Target, a bacterial N-acetyltransferase family protein: MKRSIELKSLGAEHQGEVMNILNYYVENSFAAYPEKKLPDAFYGNLLEMTKGYPAYVVKIDGKVIGFSFLRAYNPVAFNESAEITCFIDKDYSGKGIGKIILNKIEESGKNKGICNILASISSQNASSLKFYEKNGFVECGRFPEIGKKFGKKVDVVYMIKKINHISNN

Starting binder, a nanobody (VHH) of 116 residues: EVQLVESGGGLVQAGGSLRLSCAASGSTSFIKFMGWYRQAPGKQRVVVASIDIGGIAFYSNSVKGRFTISRDNAKNTVYLQMNSLKPEDTAVYYCWLRKPQILQYWGQGTQVTVSS

Computed backbone of the complex, before any changes:
Amino acid sequence: MKRSIELKSLGAEHQGEVMNILNYYVENSFAAYPEKKLPDAFYGNLLEMTKGYPAYVVKIDGKVIGFSFLRAYNPVAFNESAEITCFIDKDYSGKGIGKIILNKIEESGKNKGICNILASISSQNASSLKFYEKNGFVECGRFPEIGKKFGKKVDVVYMIKKINHISNN
Amino acid sequence: EVQLVESGGGLVQAGGSLRLSCAASGSTSFIKFMGWYRQAPGKQRVVVASIDIGGIAFYSNSVKGRFTISRDNAKNTVYLQMNSLKPEDTAVYYCWLRKPQILQYWGQGTQVTVSS
Repeated sequence: MKRSIELKSLGAEHQGEVMNILNYYVENSFAAYPEKKLPDAFYGNLLEMTKGYPAYVVKIDGKVIGFSFLRAYNPVAFNESAEITCFIDKDYSGKGIGKIILNKIEESGKNKGICNILASISSQNASSLKFYEKNGFVECGRFPEIGKKFGKKVDVVYMIKKINHISNN
Repeated sequence: EVQLVESGGGLVQAGGSLRLSCAASGSTSFIKFMGWYRQAPGKQRVVVASIDIGGIAFYSNSVKGRFTISRDNAKNTVYLQMNSLKPEDTAVYYCWLRKPQILQYWGQGTQVTVSS
């Protein structure tokens, strides 16, 4: 059977699959900032923070294998700038799926008037830094040694991509 | 995990002042914003003010000029000084904290009631 790749809006029905993907990275990597797994009820916060923004799961053969969304960069101001989160199931990483969902996020963000996408990346997460660099993001700021995970100090690296071209600027 | 504890709510007459505080404890690394939201009866929770790690404050139009947010990074505490209070400021005020990516946390809320 041919595998099907589907992008669906992030919804309440995706709680278990999304939290399983997220918590793997929480406990086993620098791709997420918490050290200890988050309770399933945390998913309600994800739905709330993405309200009004592009938010998708990627499915292969009916199984959720990744998710990505935008949210407000600043809760009060600068509403043309958004922050991206993207996680792909570890067994499906390195297969171009991150680019597929990123392209969808960017297309939808552009249609909603988003001009800048920011990614915040741990300095210990080299693969994510490379992924965003290959996809047109550039480093725009760095908070040195602002946090710690697994006993190691980490910087928070910000990368930016401009996705909307306003001709007079 | 992060725990947020609010204090300073109460009943006050219009024109009066209150000062809210909120202390964060637990995993307080990577804090990007702290701030306050409020929810009036029957309404959705809306942002009031936020302050970033560098101390730059942002205010909704409805409170600008009357409210002042500040933070003490050493204590991981945020304050909201509310002056010239109006009956429409009556709400449950929630302390709020945001880290990069996915994490945000809410306090249990503190009631502010402004009588006319």

Residues are numbered sequentially along each chain, without an antibody numbering scheme. All structures and binding outcomes here are computed, and none has been tested by experiment.

The site spans helices, strands and loops of the target. The binder's CDR3 reaches a hydrophobic patch that includes target L22, P34, F42 and L46, and forms hydrogen bonds around target R71. In CDR1, binder F30 lies against target Y33, I146, G147, V154 and V156. Binder F33, V47, F58 and W96 line the target loop running from Y73 to F78. Each round makes one or more substitutions in the best design so far and compares the result with that design.

Round 1 tests K32I in CDR1. For this variant, the predicted strength of binding grows. The lysine lies against target Y73 and forms a salt bridge with target E83, and the isoleucine gives up both to touch target F143. Nearby, binder S29 gains contact with target G147 and a hydrogen bond to the K148 backbone, while binder F30 gains a backbone hydrogen bond with target I146. CDR3 loses its contacts with target T85 and M49. A salt bridge must repay the cost of stripping water from two charges, so a nonpolar contact and a better seated CDR1 may be worth more here. K32I is carried forward.

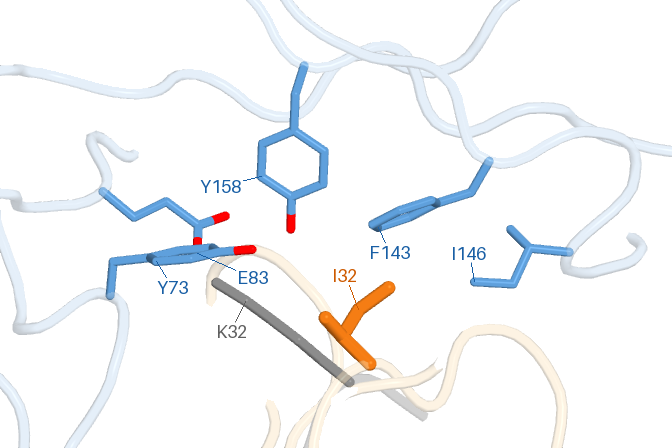
K32I beside target Y73, E83, F143, I146 and Y158, with the old side chain in gray, the new one in orange and target residues in blue. Only one of the repeated predictions is pictured each time, with dashes for its possible hydrogen bonds; the text counts only contacts that most of the models share.

Round 2 tries I53R in CDR2. The model expects binding to hold about level. Both the isoleucine and the arginine rest on target F143 and I146. Arginine has a long hydrocarbon stem, which can plausibly stand in for isoleucine, but its charge finds no partner. The best design so far keeps I53.

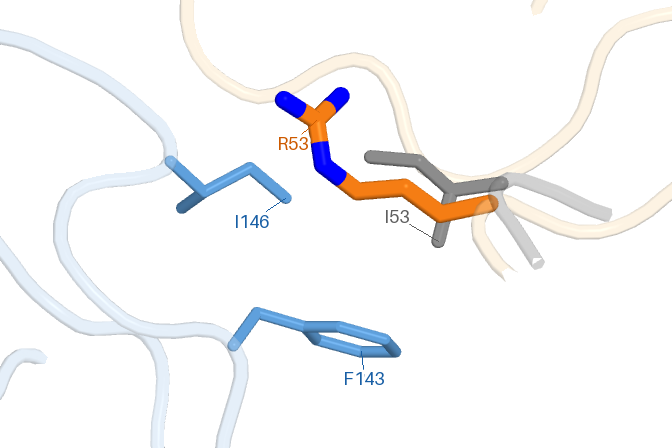
I53R with target F143 and I146.

Round 3 makes S29T in CDR1. Here's the takeaway: predicted binding holds roughly steady. Serine touches target G147 and forms a hydrogen bond to the backbone of target K148, whereas threonine keeps only the G147 contact. That hydrogen bond therefore seems to count for little. S29T is not adopted.

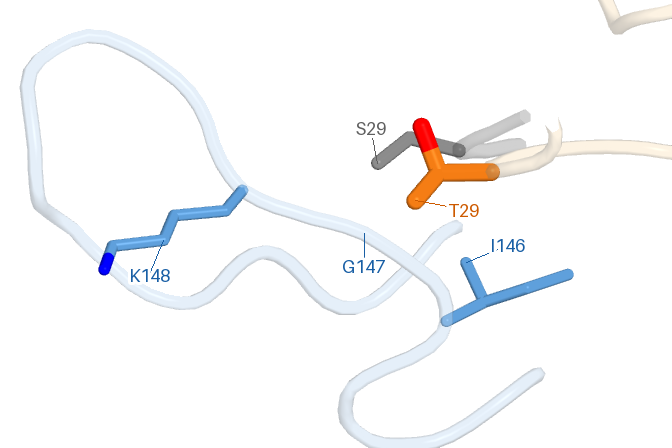
S29T with target I146, G147 and K148.

Round 4 combines S29D+R98S, in CDR1 and CDR3. Carrying this pair, the binder is predicted to bind better than the best design so far. The aspartate keeps the serine's contacts with target G147 and K148. Binder R98 lies against target R71 and Y73 and forms hydrogen bonds to the backbone of target A72 and Y73, but it also puts a positive charge next to the positive R71. The serine replacing it only grazes R71. Binder I102 now reaches target F69, and binder Q104 gains contact with R71 and a backbone hydrogen bond to target N45.

Relief of charge repulsion is a plausible explanation, although neither substitution is tested alone and the credit cannot be divided. Both are carried forward.

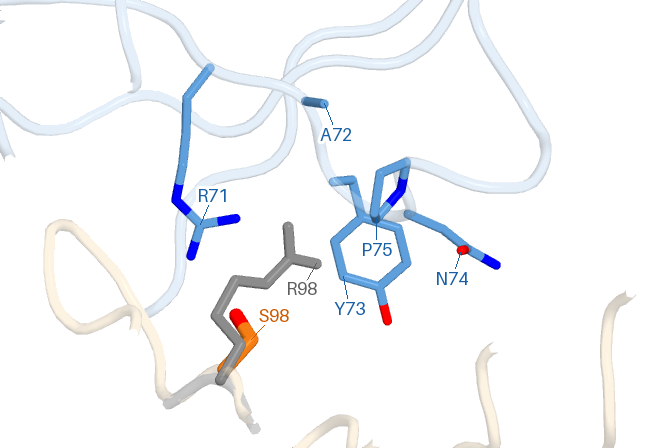
R98S with target R71, A72, Y73, N74 and P75.

Round 5 pairs F30D+S50L, in CDR1 and CDR2. With these in place, the binder is predicted to fall far short of the best design so far. The F30 ring spreads across target Y33, I146, G147, K148, V154 and V156. Aspartate keeps only the I146 contact and loses the backbone hydrogen bond there, and neighboring binder D29 lets go of the target. Meanwhile, leucine trades the hydrogen bond between binder S50 and target N74 for contact with target P75 and V76. Putting a charge on a largely nonpolar surface is probably costly, but either substitution could contribute. Both are discarded.

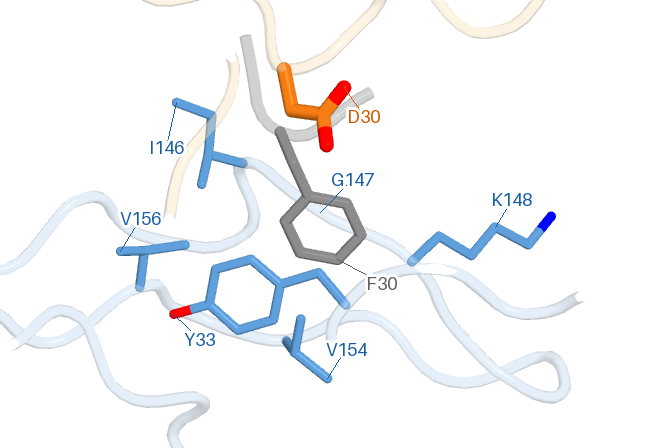
F30D with target Y33, I146, G147, K148, V154 and V156.

Round 6 tests F30N alone. For this variant, the predicted strength of binding shrinks. Like aspartate, asparagine retains only target I146 out of the ring's broad footprint. Binder D29 again loses target G147 and K148, and binder I53 loses target F143. Asparagine is neutral, so an unwelcome charge is not needed to hurt this position. The likelier problem is the missing ring, which appears to fill the patch and hold its neighbors in place. F30 stays.

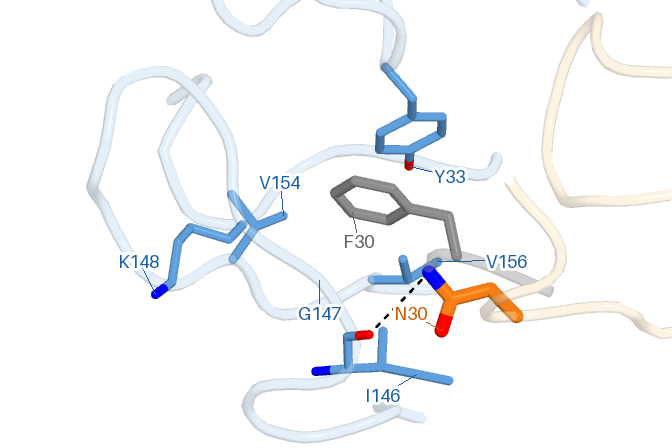
F30N with target Y33, I146, G147, K148, V154 and V156.

Round 7 introduces K99G in CDR3. The model expects binding to rise. Lysine engages the target only through a backbone hydrogen bond to R71, which glycine preserves. Elsewhere, binder I32 gains target Y158, binder I102 gains target P34, and binder L103 gains target Y33. Against that, CDR1 loses its hydrogen bonds to target I146 and K148, and binder I53 loses target F143.

These mixed changes do not settle the cause. Glycine allows backbone angles that other residues resist and may let the loop settle more comfortably, and removing another positive charge may also help. K99G is carried forward.

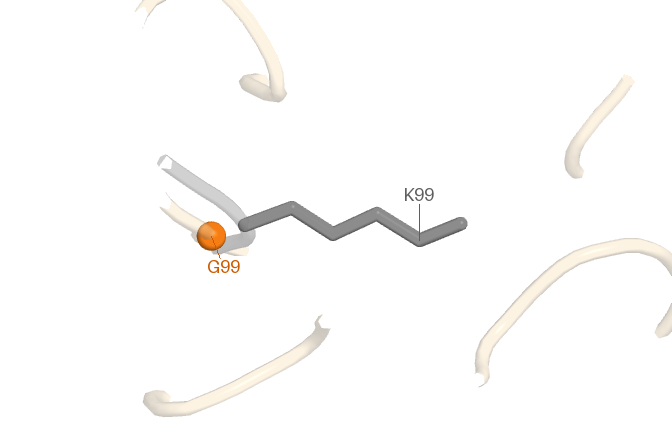
K99G, with no target residue close enough to be drawn.

Round 8 joins F30L+I102A, in CDR1 and CDR3. Here's the takeaway: predicted binding deteriorates sharply. Leucine is hydrophobic, yet it covers only target I146 and V156 of the surface under F30. Binder I102 nestles among target L22, P34, F42 and L46, and alanine leaves all of them, touching target R71 instead. Binder Q101 also shifts a backbone hydrogen bond from target R71 to T85. Two hydrophobic anchors shrink at once, which probably explains the drop, though their shares are unknown. Neither substitution is kept.

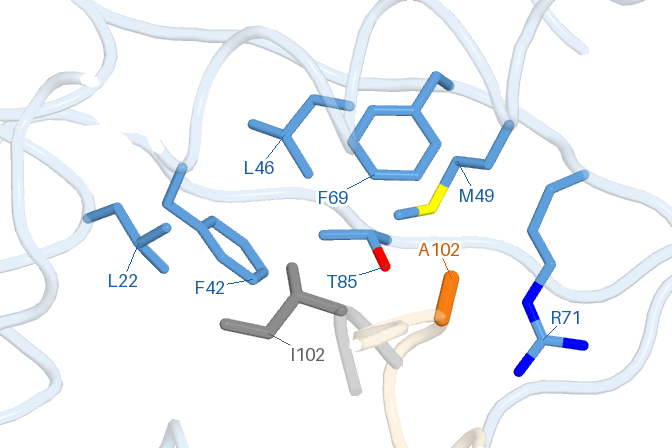
I102A with target L22, F42, L46, M49, F69, R71 and T85.

Round 9 tries F58P in CDR2. Carrying it, the binder is expected to bind worse than the best design so far. Phenylalanine lies along target V76, A77 and F78, while proline reaches only V76. Binder F33 also loses target N74, and binder Q104 loses target R71. The shorter reach is a likely cause, and proline may also distort the binder's strand, since it has no backbone NH and restricts the chain. F58 remains.

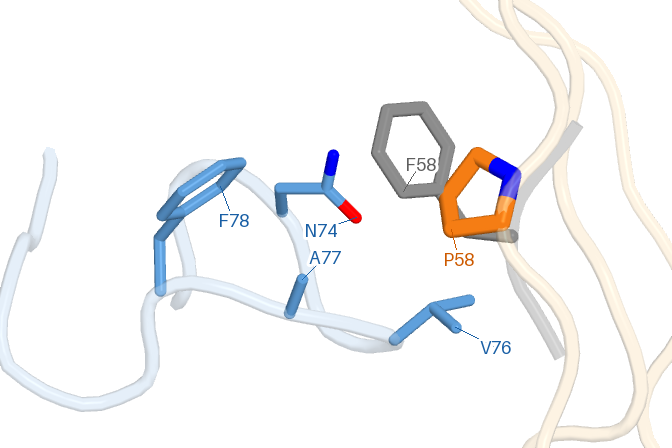
F58P with target N74, V76, A77 and F78.

Round 10 makes S50R in CDR2. With it in place, the binder is predicted to underperform the best design so far. Arginine keeps the serine's hydrogen bond to target N74, adds one to the backbone of target Y73, and presses against target N74 and V76. Its neighbors lose ground, however: binder F33 comes off target N74 and binder W96 comes off target P75. Binder Q104 also loses its hydrogen bond to target N45. The bulky side chain seems to crowd the interface, which shows why a residue cannot be judged by its own contacts alone. S50 stays.

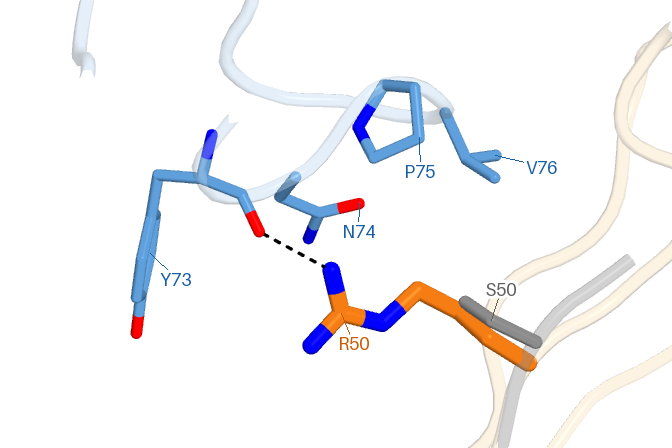
S50R with target Y73, N74, P75 and V76.

Round 11 tests F58H. For this variant, the predicted strength of binding persists largely unchanged. Histidine covers target V76, A77 and F78, just as phenylalanine does. Read alongside proline, this suggests that the position needs a flat ring with enough reach and can tolerate some polarity. With no clear gain, the best design so far keeps F58.

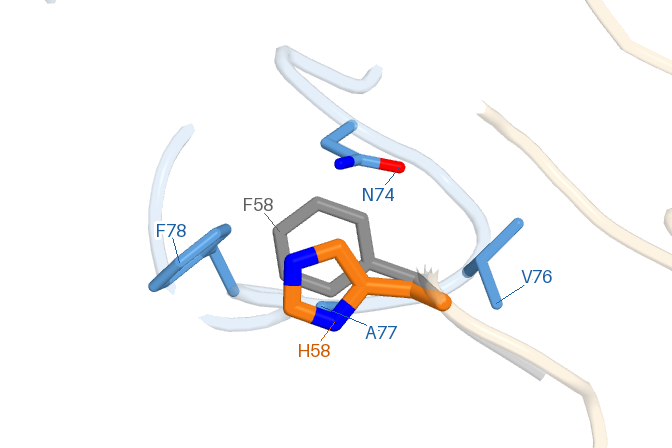
F58H with target N74, V76, A77 and F78.

Round 12 combines S50Y+Y59L, both in CDR2. The model expects binding to fall steeply. Tyrosine at 50 retains the hydrogen bond to target N74 and adds contact with target V76. Binder Y59 only brushes V76, and its leucine replacement makes no lasting contact. Binder I32 and I53 gain target I146, but I32 loses target Y158, and binder F33 loses both target Y73 and N74. As with arginine, a large residue at 50 appears to displace F33, though Y59L may do harm of its own, perhaps within the nanobody's fold. The pair is discarded.

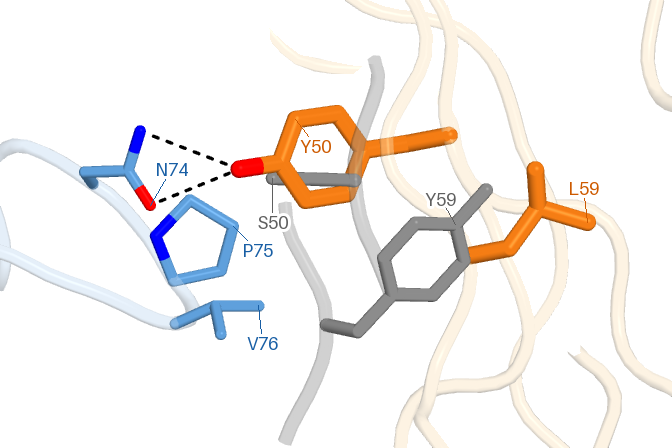
S50Y+Y59L with target N74, P75 and V76.

Round 13 pairs G99A+Q104G in CDR3. Here's the takeaway: computed binding deteriorates greatly. The backbone hydrogen bonds survive, from position 99 to target R71 and from position 104 to target N45. What disappears is the glutamine side chain's contact with target M49 and R71. Binder F30, I32 and L103 also lose target K148, Y158 and Y33, respectively. The missing glutamine, a backbone at 99 that prefers glycine, or both could be responsible. Neither substitution is kept.

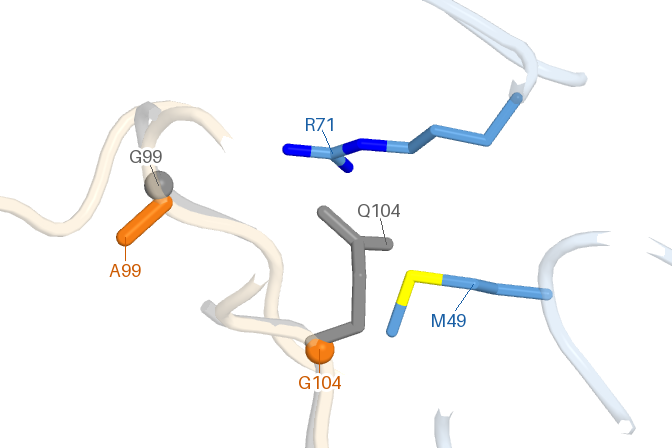
G99A+Q104G with target M49 and R71.

Round 14 tries F33T in CDR1. Carrying it, the binder is predicted to bind more weakly than the best design so far. The phenylalanine rests on target Y73 and N74, whereas threonine makes no stable contact with the target. Binder S50 also loses its hydrogen bond to N74. This suggests that F33 and S50 hold this target loop together, with the ring supplying reach that threonine lacks. F33 stays.

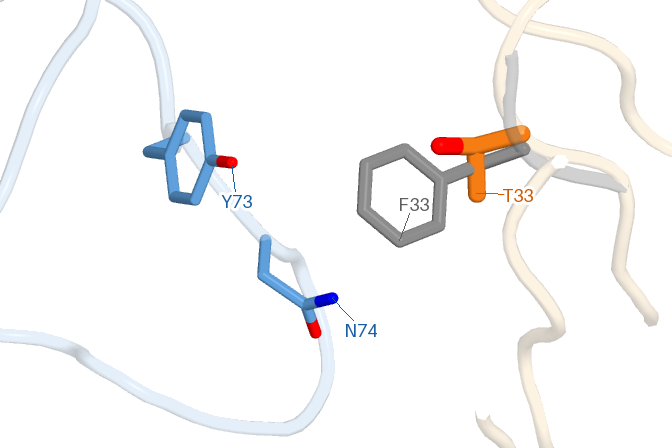
F33T with target Y73 and N74.

Round 15 tests Q104L in CDR3. With it in place, the binder is expected to trail the best design so far. Leucine keeps the contact with target M49 but loses target R71 and the backbone hydrogen bond to target N45. Gains elsewhere, including a salt bridge between binder R45 and target E48, evidently do not compensate. Glutamine's flexible stem and polar tip may be better suited to lying between a methionine and an arginine. Q104 is retained.

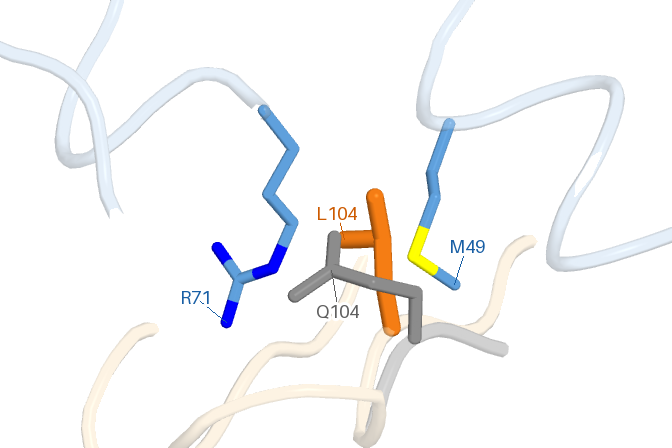
Q104L with target M49 and R71.

The best design overall comes from round 7 and carries S29D+K32I+R98S+K99G. It is predicted to bind far better than the starting nanobody, and its interface is modelled with confidence.

Final sequence: EVQLVESGGGLVQAGGSLRLSCAASGSTDFIIFMGWYRQAPGKQRVVVASIDIGGIAFYSNSVKGRFTISRDNAKNTVYLQMNSLKPEDTAVYYCWLSGPQILQYWGQGTQVTVSS

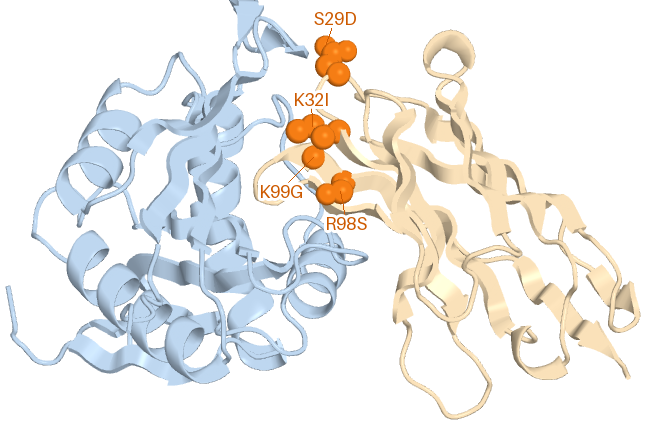
The whole final complex, with the target in pale blue, the binder in pale orange and the side chains that differ from the start as orange spheres.

Against this target, the predictions favor a large aromatic residue at binder position 30, covering the surface around target Y33, I146, V154 and V156, and isoleucine at 32, beside target F143 and Y158. Along the target's Y73 to F78 loop, they favor phenylalanine at binder position 33, a small hydrogen-bonding serine at 50, and a flat ring at 58, either phenylalanine or histidine. Binder positions 29 and 53 appear more forgiving.

In CDR3, the favored design has serine at 98, glycine at 99 and glutamine at 104 near target R71. It also keeps a bulky hydrophobic residue at 102 against target L22, P34, F42 and L46, although positions 98 and 102 are changed only alongside other substitutions. The predictions argue against small polar residues at binder positions 30 and 33, bulk at 50, proline at 58 and leucine at 104. More tentatively, they argue against positive charge near target R71, since every improvement removes a lysine or arginine from this part of the binder's face.